The target was inactive peptidyl-prolyl cis-trans isomerase shutdown-like isoform X1 from Drosophila miranda.

Target sequence, possibly a single domain: MGCPPRIRPRSDGLFKIEVLHFTLIGDSDAFASMAAVDRDKFAIVYPKALDMHMHGKDWVKRFRYRNAVTAFERAVSSLNYCRLANDEDERKQIALLITLNQNLMICYNKLHNPKRVCITMKALRRLTENKPSKAL

Starting nanobody, numbered sequentially like the target: QVQLQESGGGLVQPGGSLRLSCAASGLTSSDYFMSWYRQAPGKERELVATTRSGIGTTQYADSVKGRFTISRDNAKNTVSLQMNSLKPEDTAVYYCNLRENDGLILSKYWGQGTQVTVSS

A model of the two together, with the target as the first chain:
Amino acid sequence: MGCPPRIRPRSDGLFKIEVLHFTLIGDSDAFASMAAVDRDKFAIVYPKALDMHMHGKDWVKRFRYRNAVTAFERAVSSLNYCRLANDEDERKQIALLITLNQNLMICYNKLHNPKRVCITMKALRRLTENKPSKAL
Amino acid sequence: QVQLQESGGGLVQPGGSLRLSCAASGLTSSDYFMSWYRQAPGKERELVATTRSGIGTTQYADSVKGRFTISRDNAKNTVSLQMNSLKPEDTAVYYCNLRENDGLILSKYWGQGTQVTVSS
């Protein structure tokens, strides 16, 4: 598990949290379904991850690499923990995860954090080794 | 390295039942999703059911709701899919899938598949 060449260190970041509106749920079955199931569904997570990705890119444009890392890491974490409904969701998940990890690697390089660059390189290797359409 | 072992496929008449099982070994995280996918001849693979370790959250494809039940044995890292009221449209190869997350690193694993045939 080697770490390759000299790279600049990195920083931590910010949470982007969306407040849920619980008063919209009118019965216990709908509430239980929302509370137990809906937050990790890809359909709910993916638009939020895209938004986090866009904010991270805005931070990169402003050379605020620590803030960018926070946004990108939140997007990665939410995508890693989401439930996929079908293969189309999986293709979208993998594609966005690849882009996010590439952006994280750039940010960690700018911040001189070689350990985190190594983590992003491993994440990218695992994503490309996961063959989204295989098995026939 | 994660390994998945599937079992329980076979031939059954319409209206019958089958129970699929998938055992996972080699896990390095306590937080993972285990899922069943299926692929019929000439069709794209589709998610059938999923569950998450720990919390036990489940999700089903609309086409199987009320007929299929996913369940977990937490001690053995095993999931089962109880398939009731089987229809010819349920004929497919069923695949077990596991997604393990270690912070920022996502790992996905697939079983070999088990054939389910619903036919008179």

All structures and outcomes here were predicted by computation, not measured in an assay.

In round 1, I105W with S107Q was predicted to reduce affinity relative to the starting nanobody, which remained the working design. In CDR3, I105 had nestled against target helix residues I119, K122, A123 and R126, while S107 hydrogen-bonded to that arginine. The variant could not be placed reliably, so crowding by the larger side chains was only a possible cause.

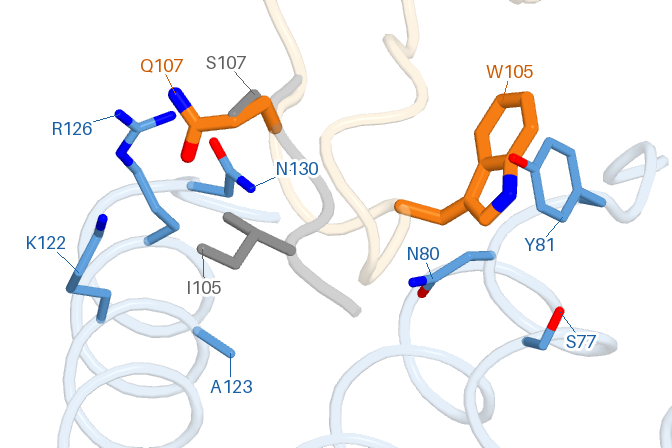
I105W and S107Q on the earlier pose, with old side chains gray, new ones orange, and target residues including K122, A123 and R126 blue. Dashes in these pictures mark polar contacts in a single prediction; the text follows the consensus of the predictions, so the two can differ.

Round 2 tried R52N with T57D, and the computed effect was unfavorable for binding. In CDR2, R52 had rested on target Y81, and T57 had grazed target R83. No dependable pose emerged, though the shorter asparagine may have lost the tyrosine contact.

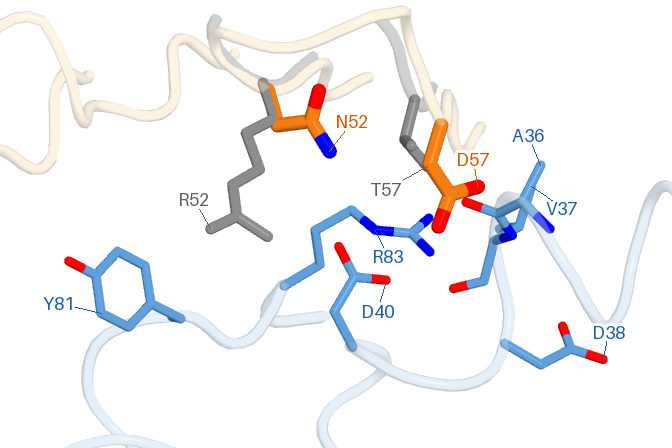
R52N and T57D on the earlier pose, near target D40, Y81 and R83.

Round 3 made one change, K108R, and the outcome was a large improvement in predicted binding. The CDR3 lysine had formed a salt bridge with target E90 and hydrogen bonds with target Q93 and N130. Arginine kept the bridge but traded those bonds for packing on target I94 and a hydrogen bond to the target L127 backbone. Its longer reach and broad guanidinium group probably spanned these helical segments better. This became the working design.

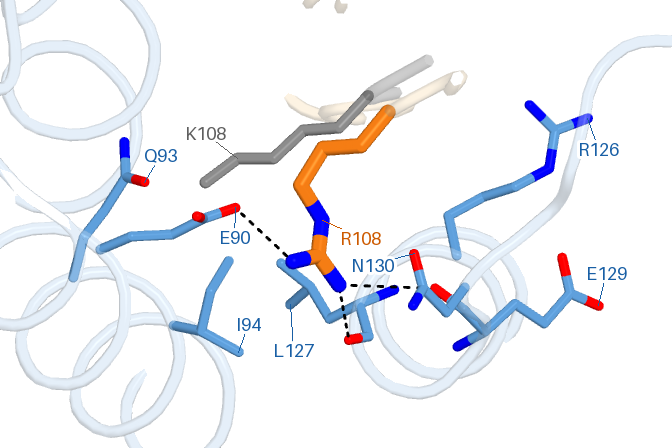
K108R among target E90, Q93, I94 and L127.

The round 4 variant, L104F with R108K, was dropped, as it was predicted to bind far worse. Binder L104 had lain against target E73 and V76, whereas phenylalanine kept only E73. Lysine again engaged target E90 and Q93, giving up I94 and L127. Undoing round 3 could have explained the decline alone, leaving the phenylalanine's share unknown.

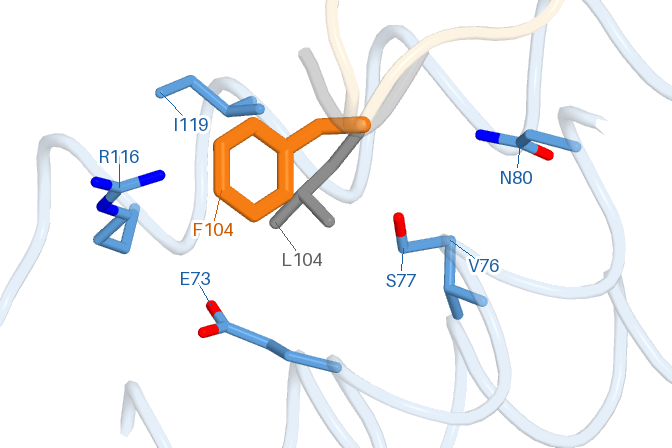
L104F beside target E73, V76 and I119.

In round 5, R52Y with R99L was judged likely to bind far less avidly than the working design. There, binder R52 made a salt bridge with target D40 besides touching Y81, and binder R99 hydrogen-bonded to the target C82 backbone and leaned on L84. The variant's placement was uncertain, but tyrosine lacks the charge for that bridge, and a leucine side chain cannot donate a hydrogen bond.

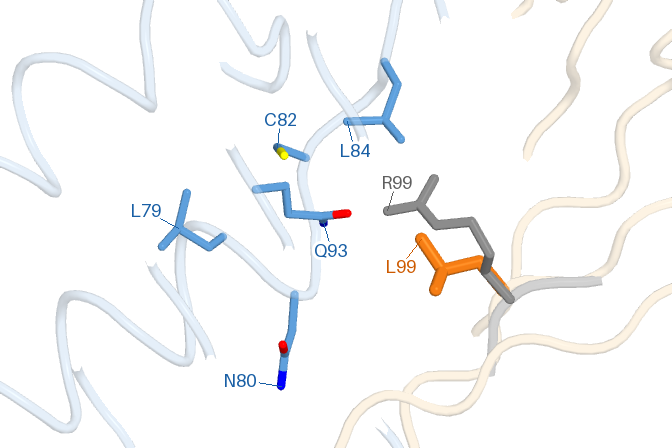
R99L on the earlier pose, near target C82 and L84.

In round 6, the binder bearing L104Y and L106I fell far short of the working design in predicted binding. Tyrosine left target E73 and V76 for R116 and I119. Position 106, previously in only glancing contact, settled against target N80. Binder R108 also exchanged its bond to the target L127 backbone for one to Q93, suggesting that the disturbance spread along CDR3.

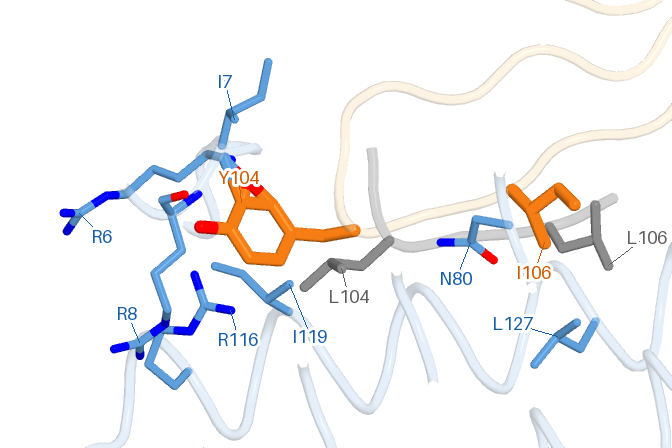
L104Y and L106I with target N80, R116, I119 and L127.

Round 7's pair, R108H and Y109E, was predicted to reduce affinity sharply compared with the working design. Binder R108 had linked target E90, I94 and L127, while binder Y109 only brushed target R126 and K131. The variant had no trustworthy pose. Histidine, shorter and mostly neutral, presumably could not sustain the salt bridge.

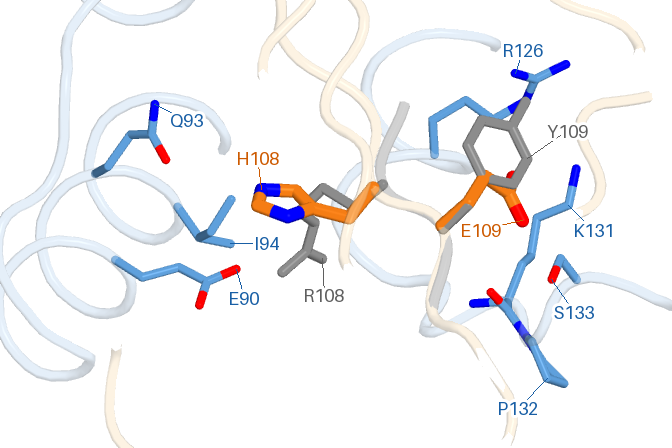
R108H and Y109E on the earlier pose, near target E90, I94 and K131.

Round 8 combined R99T with Y109E, and the modelled effect was strongly unfavorable for binding. Threonine was probably too short to reach target C82 and L84 as arginine had, although no reliable structure showed this. Y109E had again come with the loss of an interface arginine, so its own cost stayed unknown.

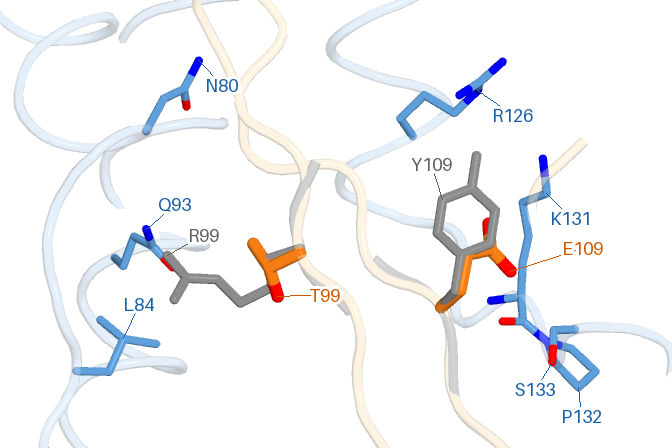
R99T and Y109E on the earlier pose, near target L84, R126 and K131.

Round 9 introduced R99T and S107P, and the outcome was a steep decline in predicted binding. The mutations removed side chains that had hydrogen-bonded to the target C82 backbone and to target R126. Proline might also have distorted CDR3 by restricting its backbone, but the complex was too uncertain to tell.

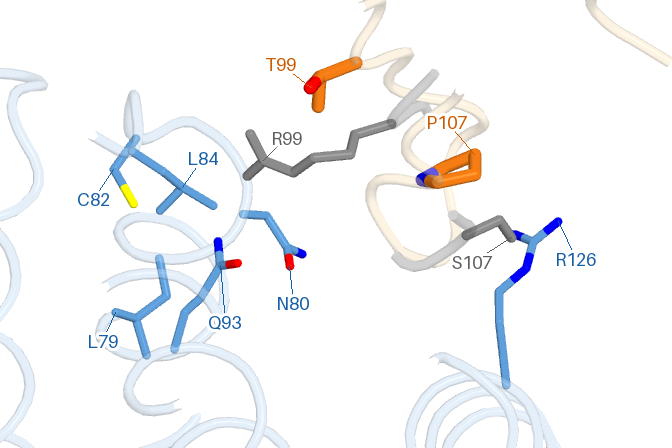
R99T and S107P with target C82, L84 and R126.

The round 10 variant, I105D with S107Y, was discarded for much weaker predicted binding. Aspartate put a charge where isoleucine had covered target I119, A123 and their neighbors, and tyrosine replaced the small serine bonded to target R126. Buried charge and excess bulk were both plausible penalties, with no credible pose to check them against.

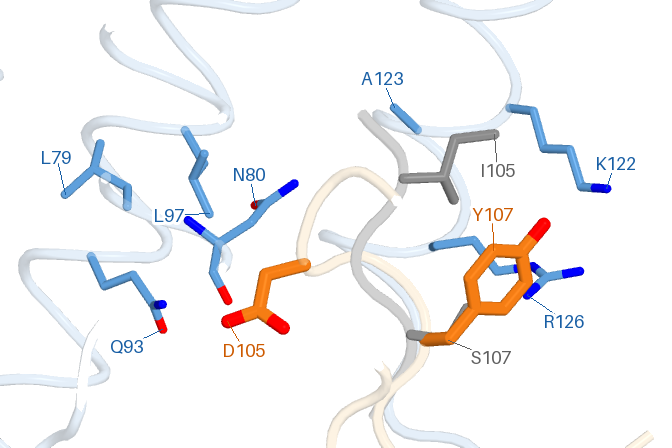
I105D and S107Y on the earlier pose, near target K122, A123 and R126.

In round 11, N101D with L104W was expected to bind much less avidly than the working design. Binder N101 had packed against and hydrogen-bonded to target N80 and Y81; aspartate kept only the bond to Y81. Position 104 retained target E73 and V76 and added N80, I119 and the target's own N101 and L104. However, the pose shifted, and binder I105 lost target K122 and R126. Accommodating the large ring may have cost its neighbors more than it gained.

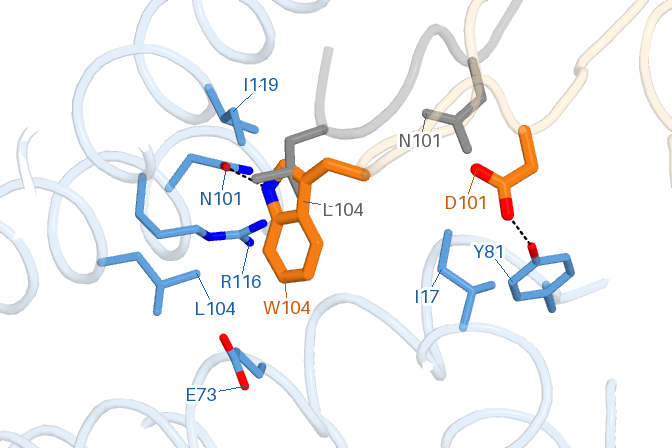
N101D and L104W with target E73, Y81 and I119.

In round 12, the binder bearing T57N and D102Y outperformed the working design in predicted binding. T57 had only skimmed target D40 and R83. Asparagine hydrogen-bonded to target D40 and the V37 backbone and packed against V37 and R83, while binder L47 and Q59 gained contacts along target L84 to N86. Position 102 had no steady contact before or after. The new amide therefore seemed the likelier contributor, though it was not tested alone. Both mutations were carried forward.

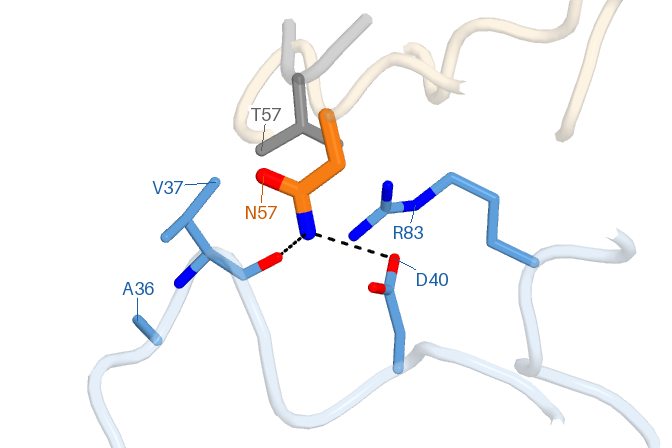
T57N beside target V37, D40 and R83.

In round 13, I105Y was predicted to reduce affinity greatly relative to the updated working design. Tyrosine held on to target A123 and R126 but lost I119 and K122. The binder moved, and its N57 no longer bonded to target D40. This helix face appeared to suit a compact aliphatic side chain better than a long aromatic one.

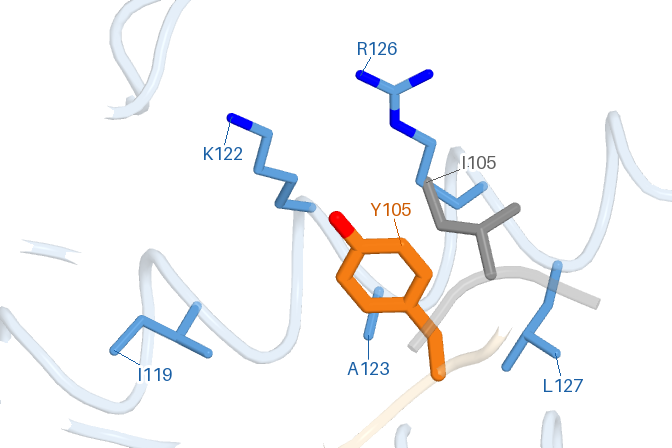
I105Y against target I119, K122, A123 and R126.

Round 14 tested L106F, and the computed effect was highly unfavorable for binding. Leucine had sat loosely among target N80, Q93, I94, L97, R126 and L127. Phenylalanine pressed on target N80 and Y81 in a shifted pose, and despite gains elsewhere, binder F33 lost target C82 and R83. Light contact at position 106 apparently had not meant room for a ring.

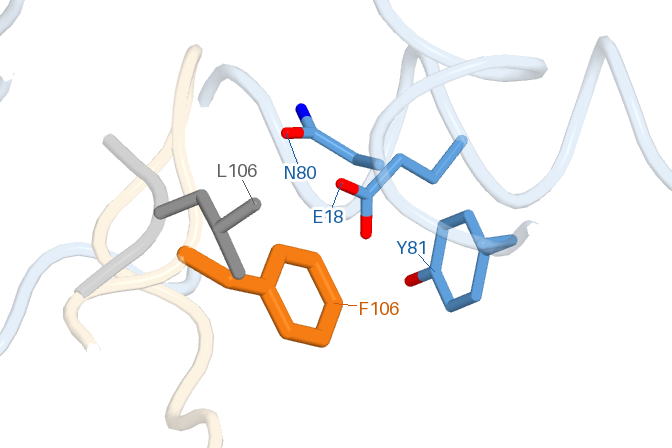
L106F near target N80 and Y81, with the old binder laid onto the new pose.

Round 15 brought in R108Q and Y109D, and predicted binding declined heavily. Binder R108 had been pairing with target E90, touching I94 and bonding to the L127 and E129 backbones, while binder Y109 scarcely met target R126. No convincing pose was found. Neutral glutamine could not keep the salt bridge, a likely cost that could not be separated from that of the added aspartate.

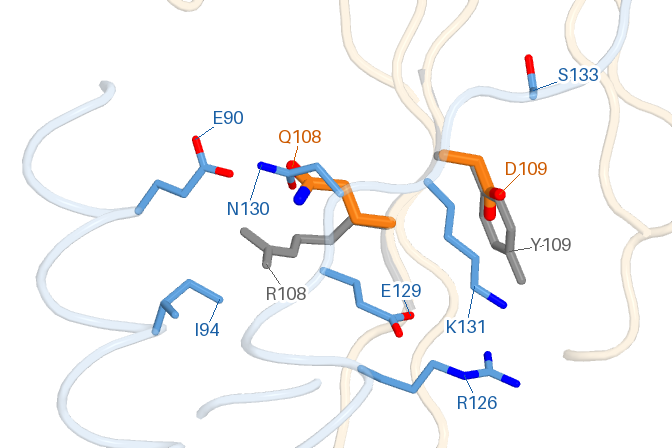
R108Q and Y109D on the earlier pose, near target E90, I94 and R126.

The round 16 variant, F33R with N101M, was a keeper, predicted to bind better than the working design. In CDR1, F33 had covered target Y81, C82 and R83. Arginine stayed against R83, bonded to the Y81 backbone and formed a salt bridge with target D40. Methionine gave up the asparagine's hydrogen bonds to target N80 but still lay on Y81. As the pose shifted, binder R52 lost its own bridge to D40 and binder N57 left target V37, while framework Y37 bonded to the target L84 backbone and framework R45 paired with target D87. Either mutation, or the repositioning, could have supplied the gain.

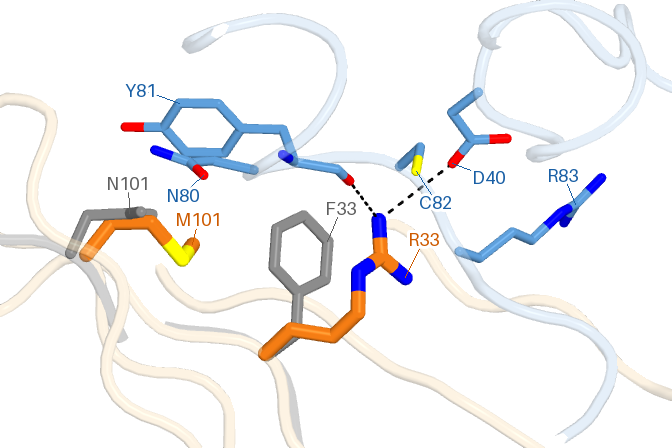
F33R and N101M near target D40, N80, Y81 and R83, with the old binder laid onto the new pose.

The best design overall carried F33R, T57N, N101M, D102Y and K108R. It had a confidently modelled interface and was predicted to bind far better than the start.

Final sequence: QVQLQESGGGLVQPGGSLRLSCAASGLTSSDYRMSWYRQAPGKERELVATTRSGIGNTQYADSVKGRFTISRDNAKNTVSLQMNSLKPEDTAVYYCNLREMYGLILSRYWGQGTQVTVSS

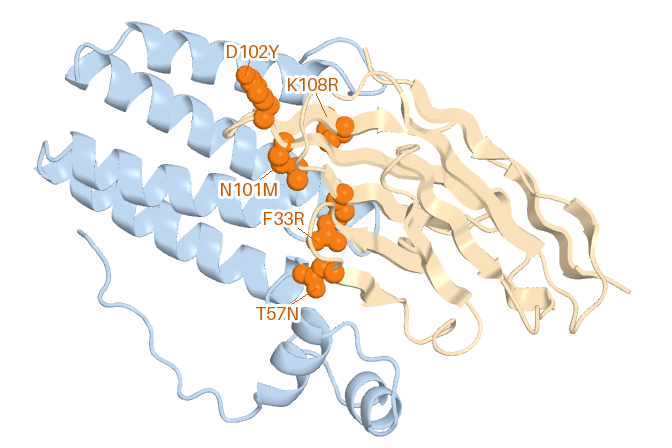
The whole final complex, with the target pale blue, the binder pale orange and side chains that differ from the start as orange spheres.

The predictions most clearly favored arginine at binder position 108, joining target E90 to the L127 backbone. Elsewhere in CDR3 they favored moderate aliphatic side chains: isoleucine at 105 against the target helix from I119 to R126, and leucine at 106. Paired mutations gave less direct support for keeping leucine at 104 on target E73 and V76, arginine at 99 for the target C82 backbone, and a small serine at 107 for target R126.

Along target Y81 to E88, the preferred design combined packing with polar contacts, using binder D31, R33, R52, Q59 and M101 together with framework Y37, E44, R45 and L47. Binder N57 and Y102 were favored only as a pair, and neither made a steady contact in the final complex. The predictions argued against aromatic rings at 104 through 107, against replacing R52, R99 or R108, and against new acidic residues at 57, 101, 105 or 109, although among these only the rings at 105 and 106 were tested alone.